# Antibody Fv variants against a Calditrichota Hpt domain-containing protein

Target sequence: MADKLLDYNDALERLGGDEEFLNELLEELLGQVDENLSQIEQALKSQDYENLKSLAHSLKGASANLNVTRMATHFMELEKRGSEHNIAGADDLLQRVKTDRDELAAFLQRN

Starting Fv: VH: QVQLVQSGAEVKKPGSSVKVSCKASGGSIDYVAVHWVRQAPGQGLEWIGRILPILGLINYNQKFKGRATITADKSTSTAYMELSSLRSEDTAVYYCARSQRYNFDILKYWGQGTLVTVSS VL: QIQLTQSPSSLSASVGDRVTITCSASSSVKYIYWYQQKPGKAPKAWIYYTSNLQSGVPSRFSGSGSGTDYTLTISSLQPEDFATYYCQQTDKFPWTFGGGTKVEIK

Folding the sequences together gives this model.
């Protein structure tokens, strides 16, 4: 698993050095995670595997697109739980996503 | 000069679907949010949802859960909104609107609107 | 979802009048956006982040407020200002609009 949350410089290079735009996209990702965390939590409680899979898949893709690699990995693991109809360890994964979210928020505040 | 050109007016029967297109000229939609908003005759504005193509993220108003599908085609700079299981109360002008690059929540540029009439 | 209540729903005013439109949110929001719409036309972005005028919006327009209570003010109404004005919040999905305030010629 990647122990680095975010490869900012590589993402910035891919956007032609537009730091303001990259920061805007990272803020958007943060807001999307915040909006969807309660739905993921509800899907786990109700064992709604299809919704868990769908939400995790979308947020995995968005995280990966912005090089938030550690968070993308955690969403990939949640997606696997939805696909396999197996919530073993999903609470821990959800907590790891919350930690990733807090670290991303702290990163954006310093900038 | 950004222009959004929407597909033409449609008359639909209840239970059918409609797909409205929104083509951007003068710029790509890859780096902006595209929103869909509707306005029933004599009524206010109602947000349907938005797509942010660069992230592949779509948000829907839950009122339209299961009925609305928003997509984008990057190669043609065109966004689409499909509404299924149409009812007479879905009769409205449907607008697309896009944001600026640096603020996805501001609906800066609006299409001309597409009238969808649902009647039996 | 956050409900926005605009008041009044309509008003009649004369050229030169000072006009104030209110937008009340059901819970605290960070910013309110305003749109102007004339009959048969798409809305136009008018005010963003509560108080910032979009390019081309005359300086007689202003926006203010915080928390749940926001206003749009026209200091001296002009003939081109007769329109319907909508407020919008973008704090929590779904994005919602106020019901609109129609400003009519007296």
């Amino acid at each position: 698993m990647a122990d680095k949350l975010l490869d900012y410089n590589d993402a910035l290079e891919r956007l032609g050095g537009d730091e303001e735009f990259l920061n805007e996209l990272l803020e958007e990702l943060l807001g999307q995670v915040d909006e969807n965390l309660s739905q993921i939590e509800q899907a786990l409680k109700s064992q709604d595997y299809e919704n868990l899979k769908s939400l995790a898949h979308s947020l995995k893709g968005a995280s990966a697109n912005l090089n938030v690699t550690r968070m993308a990995t955690h969403f990939m693991e949640l997606e696997k739980r939805g696909s396999e109809h197996n919530i073993a360890g999903a609470d821990d994964l959800l907590q790891r996503v919350k930690t990733d979210r807090d670290e991303l928020a702290a990163f954006l505040q310093r900038n | 000069q950004v222009q959004l050109v929407q597909s033409g007016a449609e008359v639909k029967k209840p239970g059918s679907s409609v797909k409205v297109s929104c083509k951007a000229s003068g710029g790509s939609i890859d780096y902006v949010a595209v929103h869909w908003v509707r306005q029933a005759p004599g009524q206010g504005l109602e947000w349907i949802g938005r797509i942010l193509p660069i992230l592949g993220l779509i948000n829907y108003n839950q009122k339209f859960k299961g009925r609305a599908t928003i997509t984008a085609d990057k190669s043609t700079s065109t966004a689409y909104m499909e509404l299924s299981s149409l009812r007479s109360e879905d009769t409205a002008v449907y607008y697309c609107a896009r944001s600026q690059r640096y603020n996805f929540d501001i609906l800066k540029y609006w299409g001309q609107g597409t009238l969808v009439t649902v009647s039996s | 979802q956050i409900q926005l209540t605009q008041s009044p729903s309509s008003l009649s005013a004369s050229v030169g009048d000072r006009v104030t439109i209110t937008c009340s949110a059901s819970s605290s929001v960070k910013y309110i956006y305003w749109y102007q719409q004339k009959p048969g036309k798409a809305p136009k972005a008018w005010i963003y982040y509560t108080s910032n005028l979009q390019s081309g919006v005359p300086s007689r327009f202003s926006g203010s407020g915080s928390g749940t209570d926001y206003t749009l003010t026209i200091s001296s109404l002009q003939p081109e200002d007769f329109a319907t004005y909508y407020c919008q919040q973008t704090d929590k999905f779904p994005w919602t609009f106020g019901g609109g305030t129609k400003v009519e010629i007296k």

The site on the Hpt domain-containing protein was mostly helical. It combined acidic residues (E20, E24, E28, E35 and the loop residue D18) with a nonpolar surface (F21, L25, L29, L59, A62 and L66) and the polar Q32, S58 and N65. Target residues carry no prefix, while H: and L: mark the antibody's heavy and light chains, each numbered sequentially.

All structures were predicted, and every effect on binding was computed from them rather than measured. Each design was made from, and compared with, the best one so far, called the parent.

## Contact residues across the CDRs

The H:R101H variant was predicted to bind more weakly than the parent. In CDR-H3, H:R101 had formed a salt bridge with D18 and rested against F21, whereas the variant could not be placed reliably on the target. Histidine is shorter and mostly uncharged, so it probably could not sustain the pairing with D18.

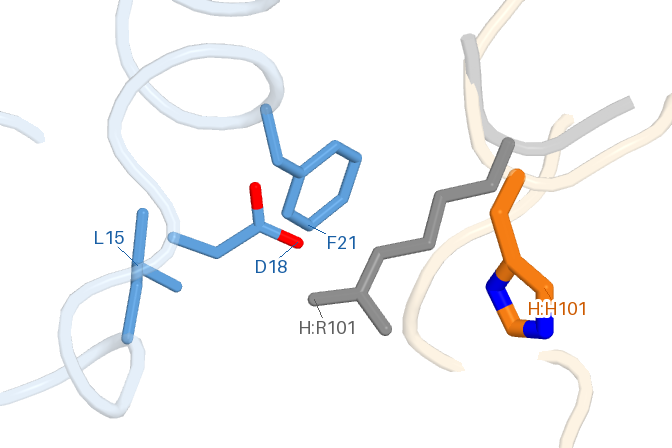
H:R101H near L15, D18 and F21, with the old side chain in gray, the new one in orange and target residues in blue. In every panel, a dashed line is a polar contact in that particular model; some don't hold up in repeat predictions, and the text doesn't count them.

Predicted affinity after H:L52V and L:F93Y was reduced. H:L52 in CDR-H2 had lain against E28, and L:F93 in CDR-L3 against E35. The variant's binding geometry was uncertain. Either the shorter reach of valine or the added hydroxyl of tyrosine could have been responsible, as the edits were not separated.

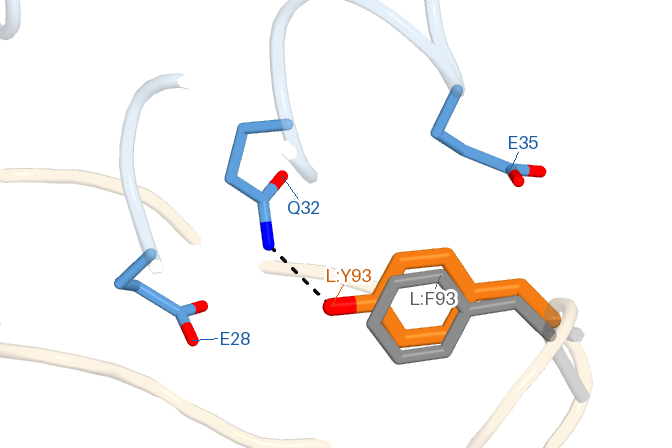
L:F93Y, shown with E28, Q32 and E35.

The H:L55S variant was expected to bind far more weakly than the parent. H:L55 in CDR-H2 had nestled against L25, E28 and L66, and no dependable complex emerged with serine. A small polar side chain would leave those target leucines poorly covered, which suggested that this hydrophobic contact was an anchor.

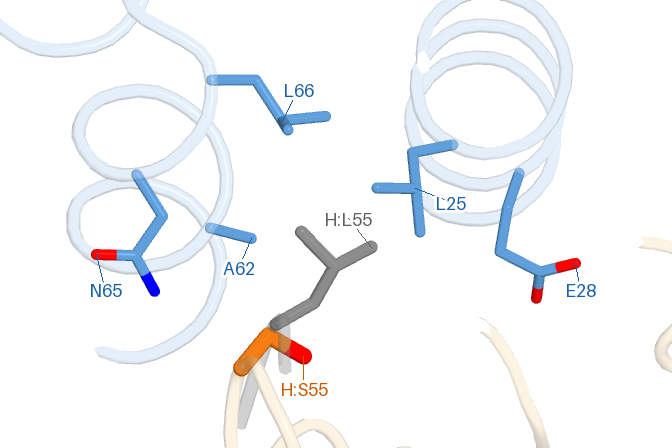
H:L55S laid onto the parent's pose, with L25, E28, A62, N65 and L66.

With H:F104S and L:F93P installed, the Fv was modelled as an inferior binder. The H:F104 ring in CDR-H3 had spanned F21, E24, L25 and E28, while L:F93 had met E35. The new contacts could not be assigned with confidence. Both rings were removed, and proline may also have distorted CDR-L3, so the loss could not be attributed to one edit.

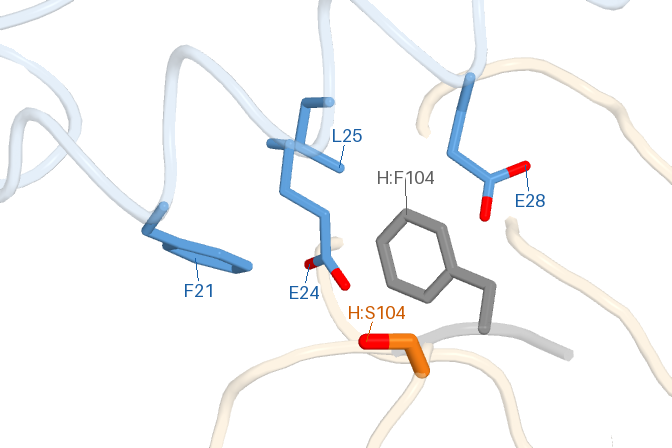
H:F104S, shown with F21, E24, L25 and E28.

Judged against the parent, the design carrying H:Y31F and H:I54T had a far looser predicted hold. H:Y31 in CDR-H1 had touched F21, and H:I54 in CDR-H2 had touched F21 and L25. The variant had no well-defined placement. Threonine may have suited that nonpolar patch poorly, although the missing tyrosine hydroxyl could also have mattered. The starting design remained the parent.

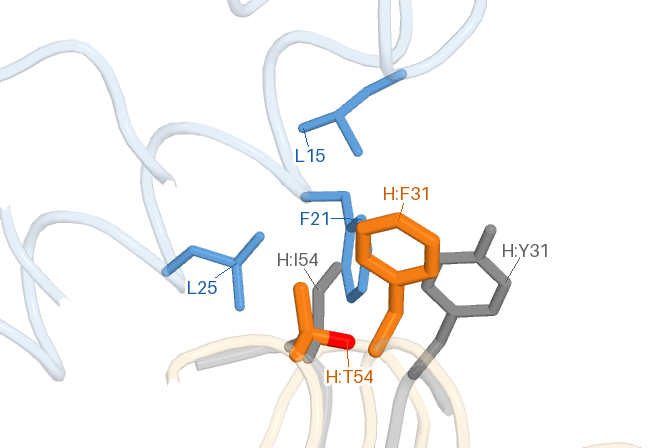
H:Y31F and H:I54T, shown with L15, F21 and L25.

## CDR-H3 and the acidic residues

Making H:D105K and H:I106V together was predicted to improve binding. Neither CDR-H3 position touched the target consistently before or after, but the backbone of neighbouring H:F104 gained a hydrogen bond to E24. The loop may have settled differently, and replacing a negative charge with a positive one plausibly suited the acidic site. Neither edit was isolated, and both were carried forward.

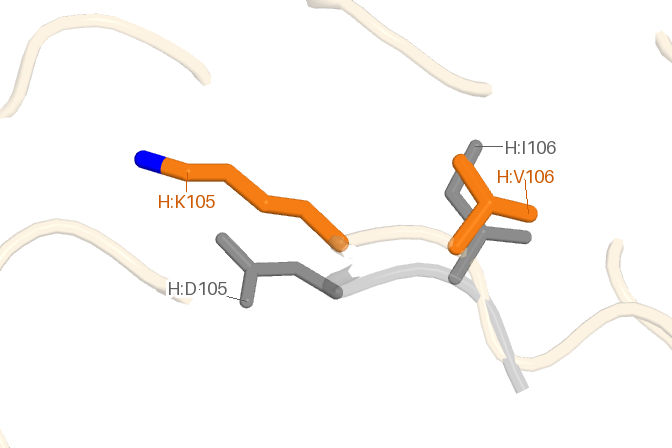
H:D105K and H:I106V, with no target residue near enough to be drawn.

Against this new parent, the H:F104N variant was computed to bind more tightly. Phenylalanine had contacted F21, E24 and L25, with a backbone hydrogen bond to E24. Asparagine stayed against E24 and formed a hydrogen bond to E28, suggesting that a polar donor served well among these carboxylates. Elsewhere, H:Y31 reached L15 and H:L55 reached L29 and A62, while H:I54 and H:L55 lost L25, so repacking may have contributed. The edit was kept.

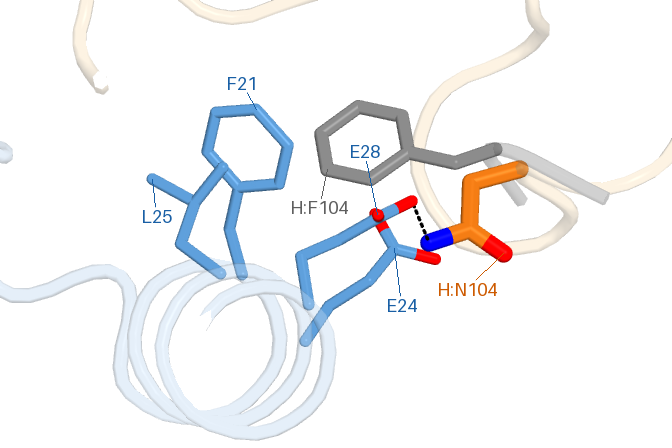
H:F104N, shown with F21, E24, L25 and E28.

Modelled affinity fell after H:Y102V. The tyrosine had hydrogen-bonded to D18, lain across D18, E20 and F21, and bonded to E24 through its backbone. Valine sat against E24, L25 and E28 instead. H:N104 lost its contacts with E24 and E28, and H:L55 lost L29, although H:I54 regained L25. The small side chain apparently could not hold CDR-H3 toward D18, and H:Y102 was retained.

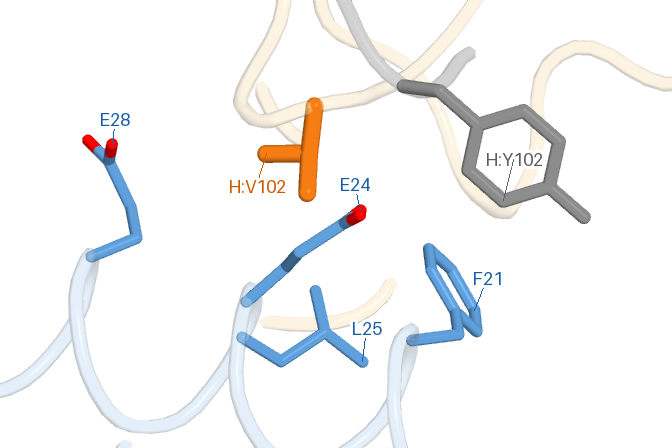
H:Y102V with the parent laid onto the new pose, showing F21, E24, L25 and E28.

## CDR-H2 and the neighbouring loops

The H:P53L variant was expected to bind more tightly than the parent. Neither proline nor leucine at this CDR-H2 position made a lasting target contact, but adjacent H:I54 gained contacts with F21 and L25. In exchange, H:Y31 lost L15, H:L55 lost L29 and H:N104 lost its hydrogen bond to E28. Removing proline's backbone constraint may have let H:I54 sit better, though these mixed changes did not fully explain the gain. This design became the parent.

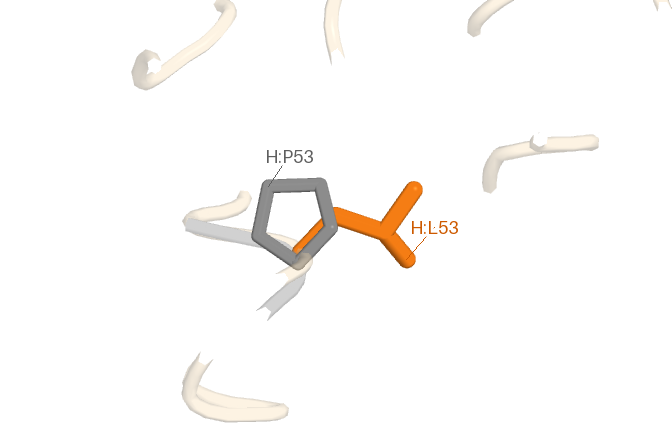
H:P53L, with no target residue close enough to show.

With H:L57G and H:N103G installed, the Fv was predicted to be a much poorer binder. H:L57 in CDR-H2 had leaned on Q32 and A62, and the H:N103 backbone in CDR-H3 had hydrogen-bonded to E24. No reliable arrangement was found for the variant. The glycines removed side chains and could have loosened both loops, but this design alone could not apportion the loss.

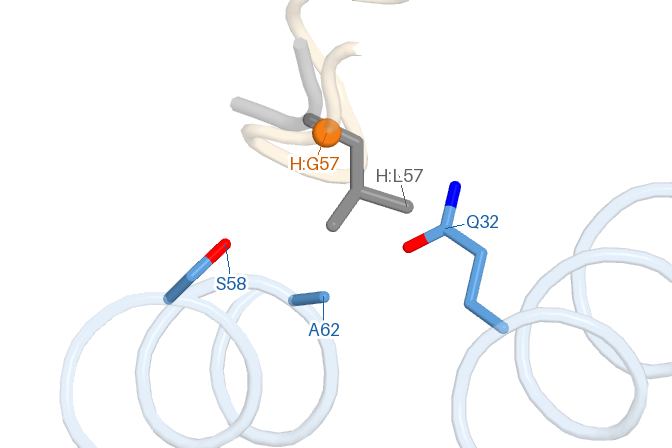
H:L57G from the paired edit, shown with Q32, S58 and A62.

Relative to the parent, the computed hold of the H:Y102R variant was looser. Arginine replaced the hydrogen bond to D18 with a salt bridge and preserved the contacts with E20 and F21 and the backbone bond to E24. H:N104 gained hydrogen bonds to E24 and E28, while H:I54 lost F21. These contacts did not readily explain the decline, though tyrosine's flat ring may have fitted better than a flexible charged chain. The edit was dropped.

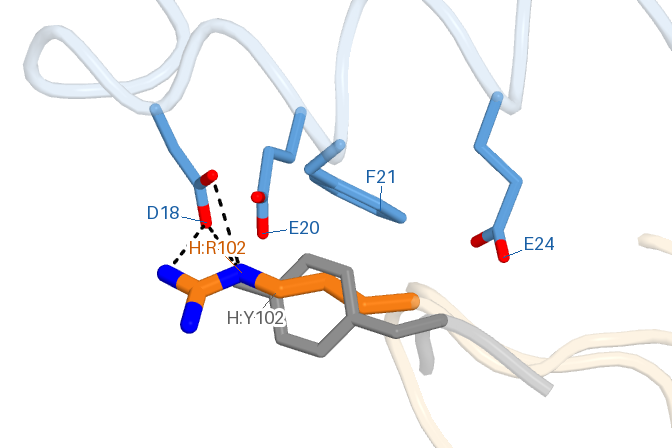
H:Y102R, shown with D18, E20, F21 and E24.

Made alone, H:L57G was predicted to compromise binding severely. Without the leucine that had met Q32 and A62, the complex was again poorly defined. This edit was therefore sufficient for a large loss, through missing packing, added flexibility or both, as far as could be inferred. The separate effect of H:N103G remained unknown.

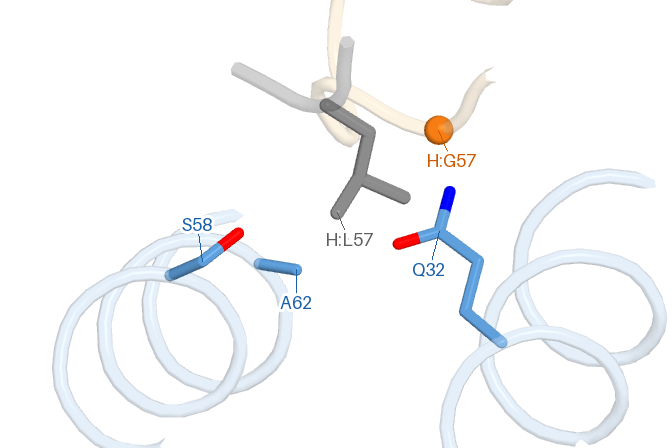
H:L57G alone, shown with Q32, S58 and A62.

The H:L57E variant bound far more weakly than the parent in the prediction. Its placement was too uncertain to show what replaced leucine's contacts with Q32 and A62. Glutamate has ample length, so bulk alone seemed insufficient. Its charge was probably unwelcome beside nonpolar A62 and near acidic E28, and the parent was unchanged.

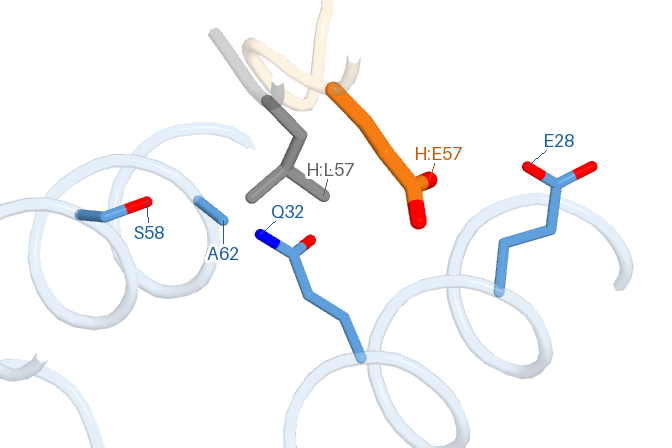
H:L57E, shown with E28, Q32, S58 and A62.

Predicted affinity after L:W95F was essentially unchanged. Neither aromatic residue at this CDR-L3 position engaged the target steadily. H:L55 regained L25, and H:N104 exchanged its packing against E24 for hydrogen bonding to that residue, with no evident net benefit. The smaller ring appeared to be tolerated but was not carried forward.

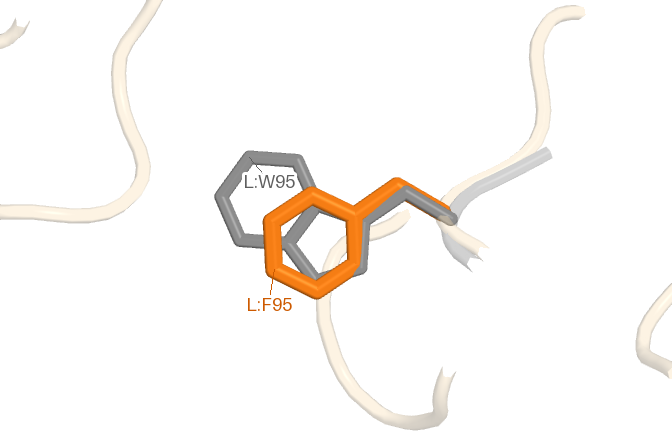
L:W95F, with no target residue near enough to appear.

The H:L57F variant was expected to bind more tightly than the parent. Phenylalanine preserved the contacts with Q32 and A62 and also reached L29. H:N104 recovered its hydrogen bond to E28, while H:L55 lost contact with that residue. Together with the glycine and glutamate results, this suggested that the position rewarded a large hydrophobic side chain able to cover more of the nonpolar surface. The edit was kept.

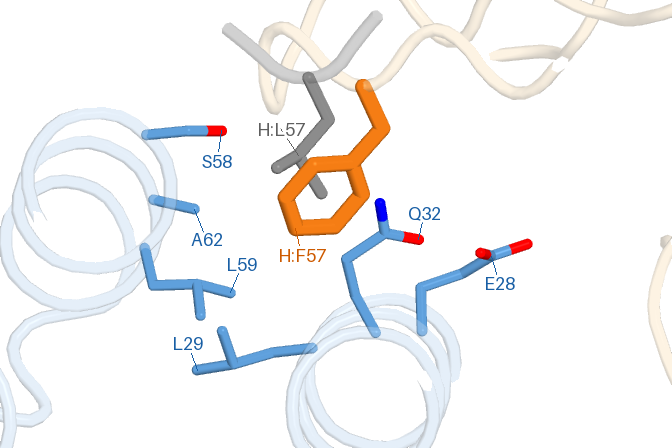
H:L57F, shown with E28, L29, Q32, S58, L59 and A62.

## The interface as a whole

The best design combined H:P53L, H:L57F, H:F104N, H:D105K and H:I106V with an unchanged light chain. It was predicted to bind far better than the starting Fv, and its interface was modelled with confidence.

Final Fv: VH: QVQLVQSGAEVKKPGSSVKVSCKASGGSIDYVAVHWVRQAPGQGLEWIGRILLILGFINYNQKFKGRATITADKSTSTAYMELSSLRSEDTAVYYCARSQRYNNKVLKYWGQGTLVTVSS VL: QIQLTQSPSSLSASVGDRVTITCSASSSVKYIYWYQQKPGKAPKAWIYYTSNLQSGVPSRFSGSGSGTDYTLTISSLQPEDFATYYCQQTDKFPWTFGGGTKVEIK

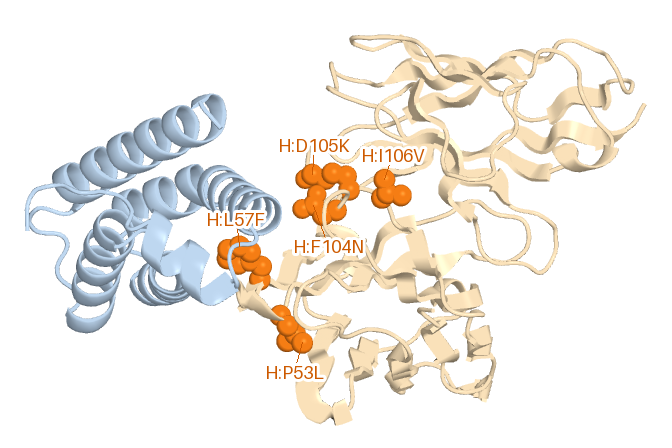
The final complex, with the target in pale blue, the binder in pale orange and side chains that differ from the start as orange spheres.

The predictions favored a hydrophobic CDR-H2 over the target's nonpolar surface: H:I54 on L25, H:L55 on L25, A62 and L66, and an aromatic H:F57 on L29, Q32 and A62. Around these, the H:R50 salt bridge to E28 and the H:N59 hydrogen bond to Q32 were present at both start and finish but were never tested. H:Y31, H:L52 and L:F93 added packing, although they, like H:I54, were edited only in pairs.

In CDR-H3, the predictions favored side chains matched to the acidic residues: arginine at H:101 for D18, tyrosine at H:102 for both D18 and F21, and asparagine at H:104 for E28. Positions without steady contacts also counted, with leucine preferred to proline at H:53 and the H:K105 and H:V106 pair preferred to the original residues. The clearest changes to avoid were serine at H:55 and glycine or glutamate at H:57, along with the H:Y31F and H:I54T combination. Histidine at H:101 and valine or arginine at H:102 were also disfavored, the last despite its added salt bridge.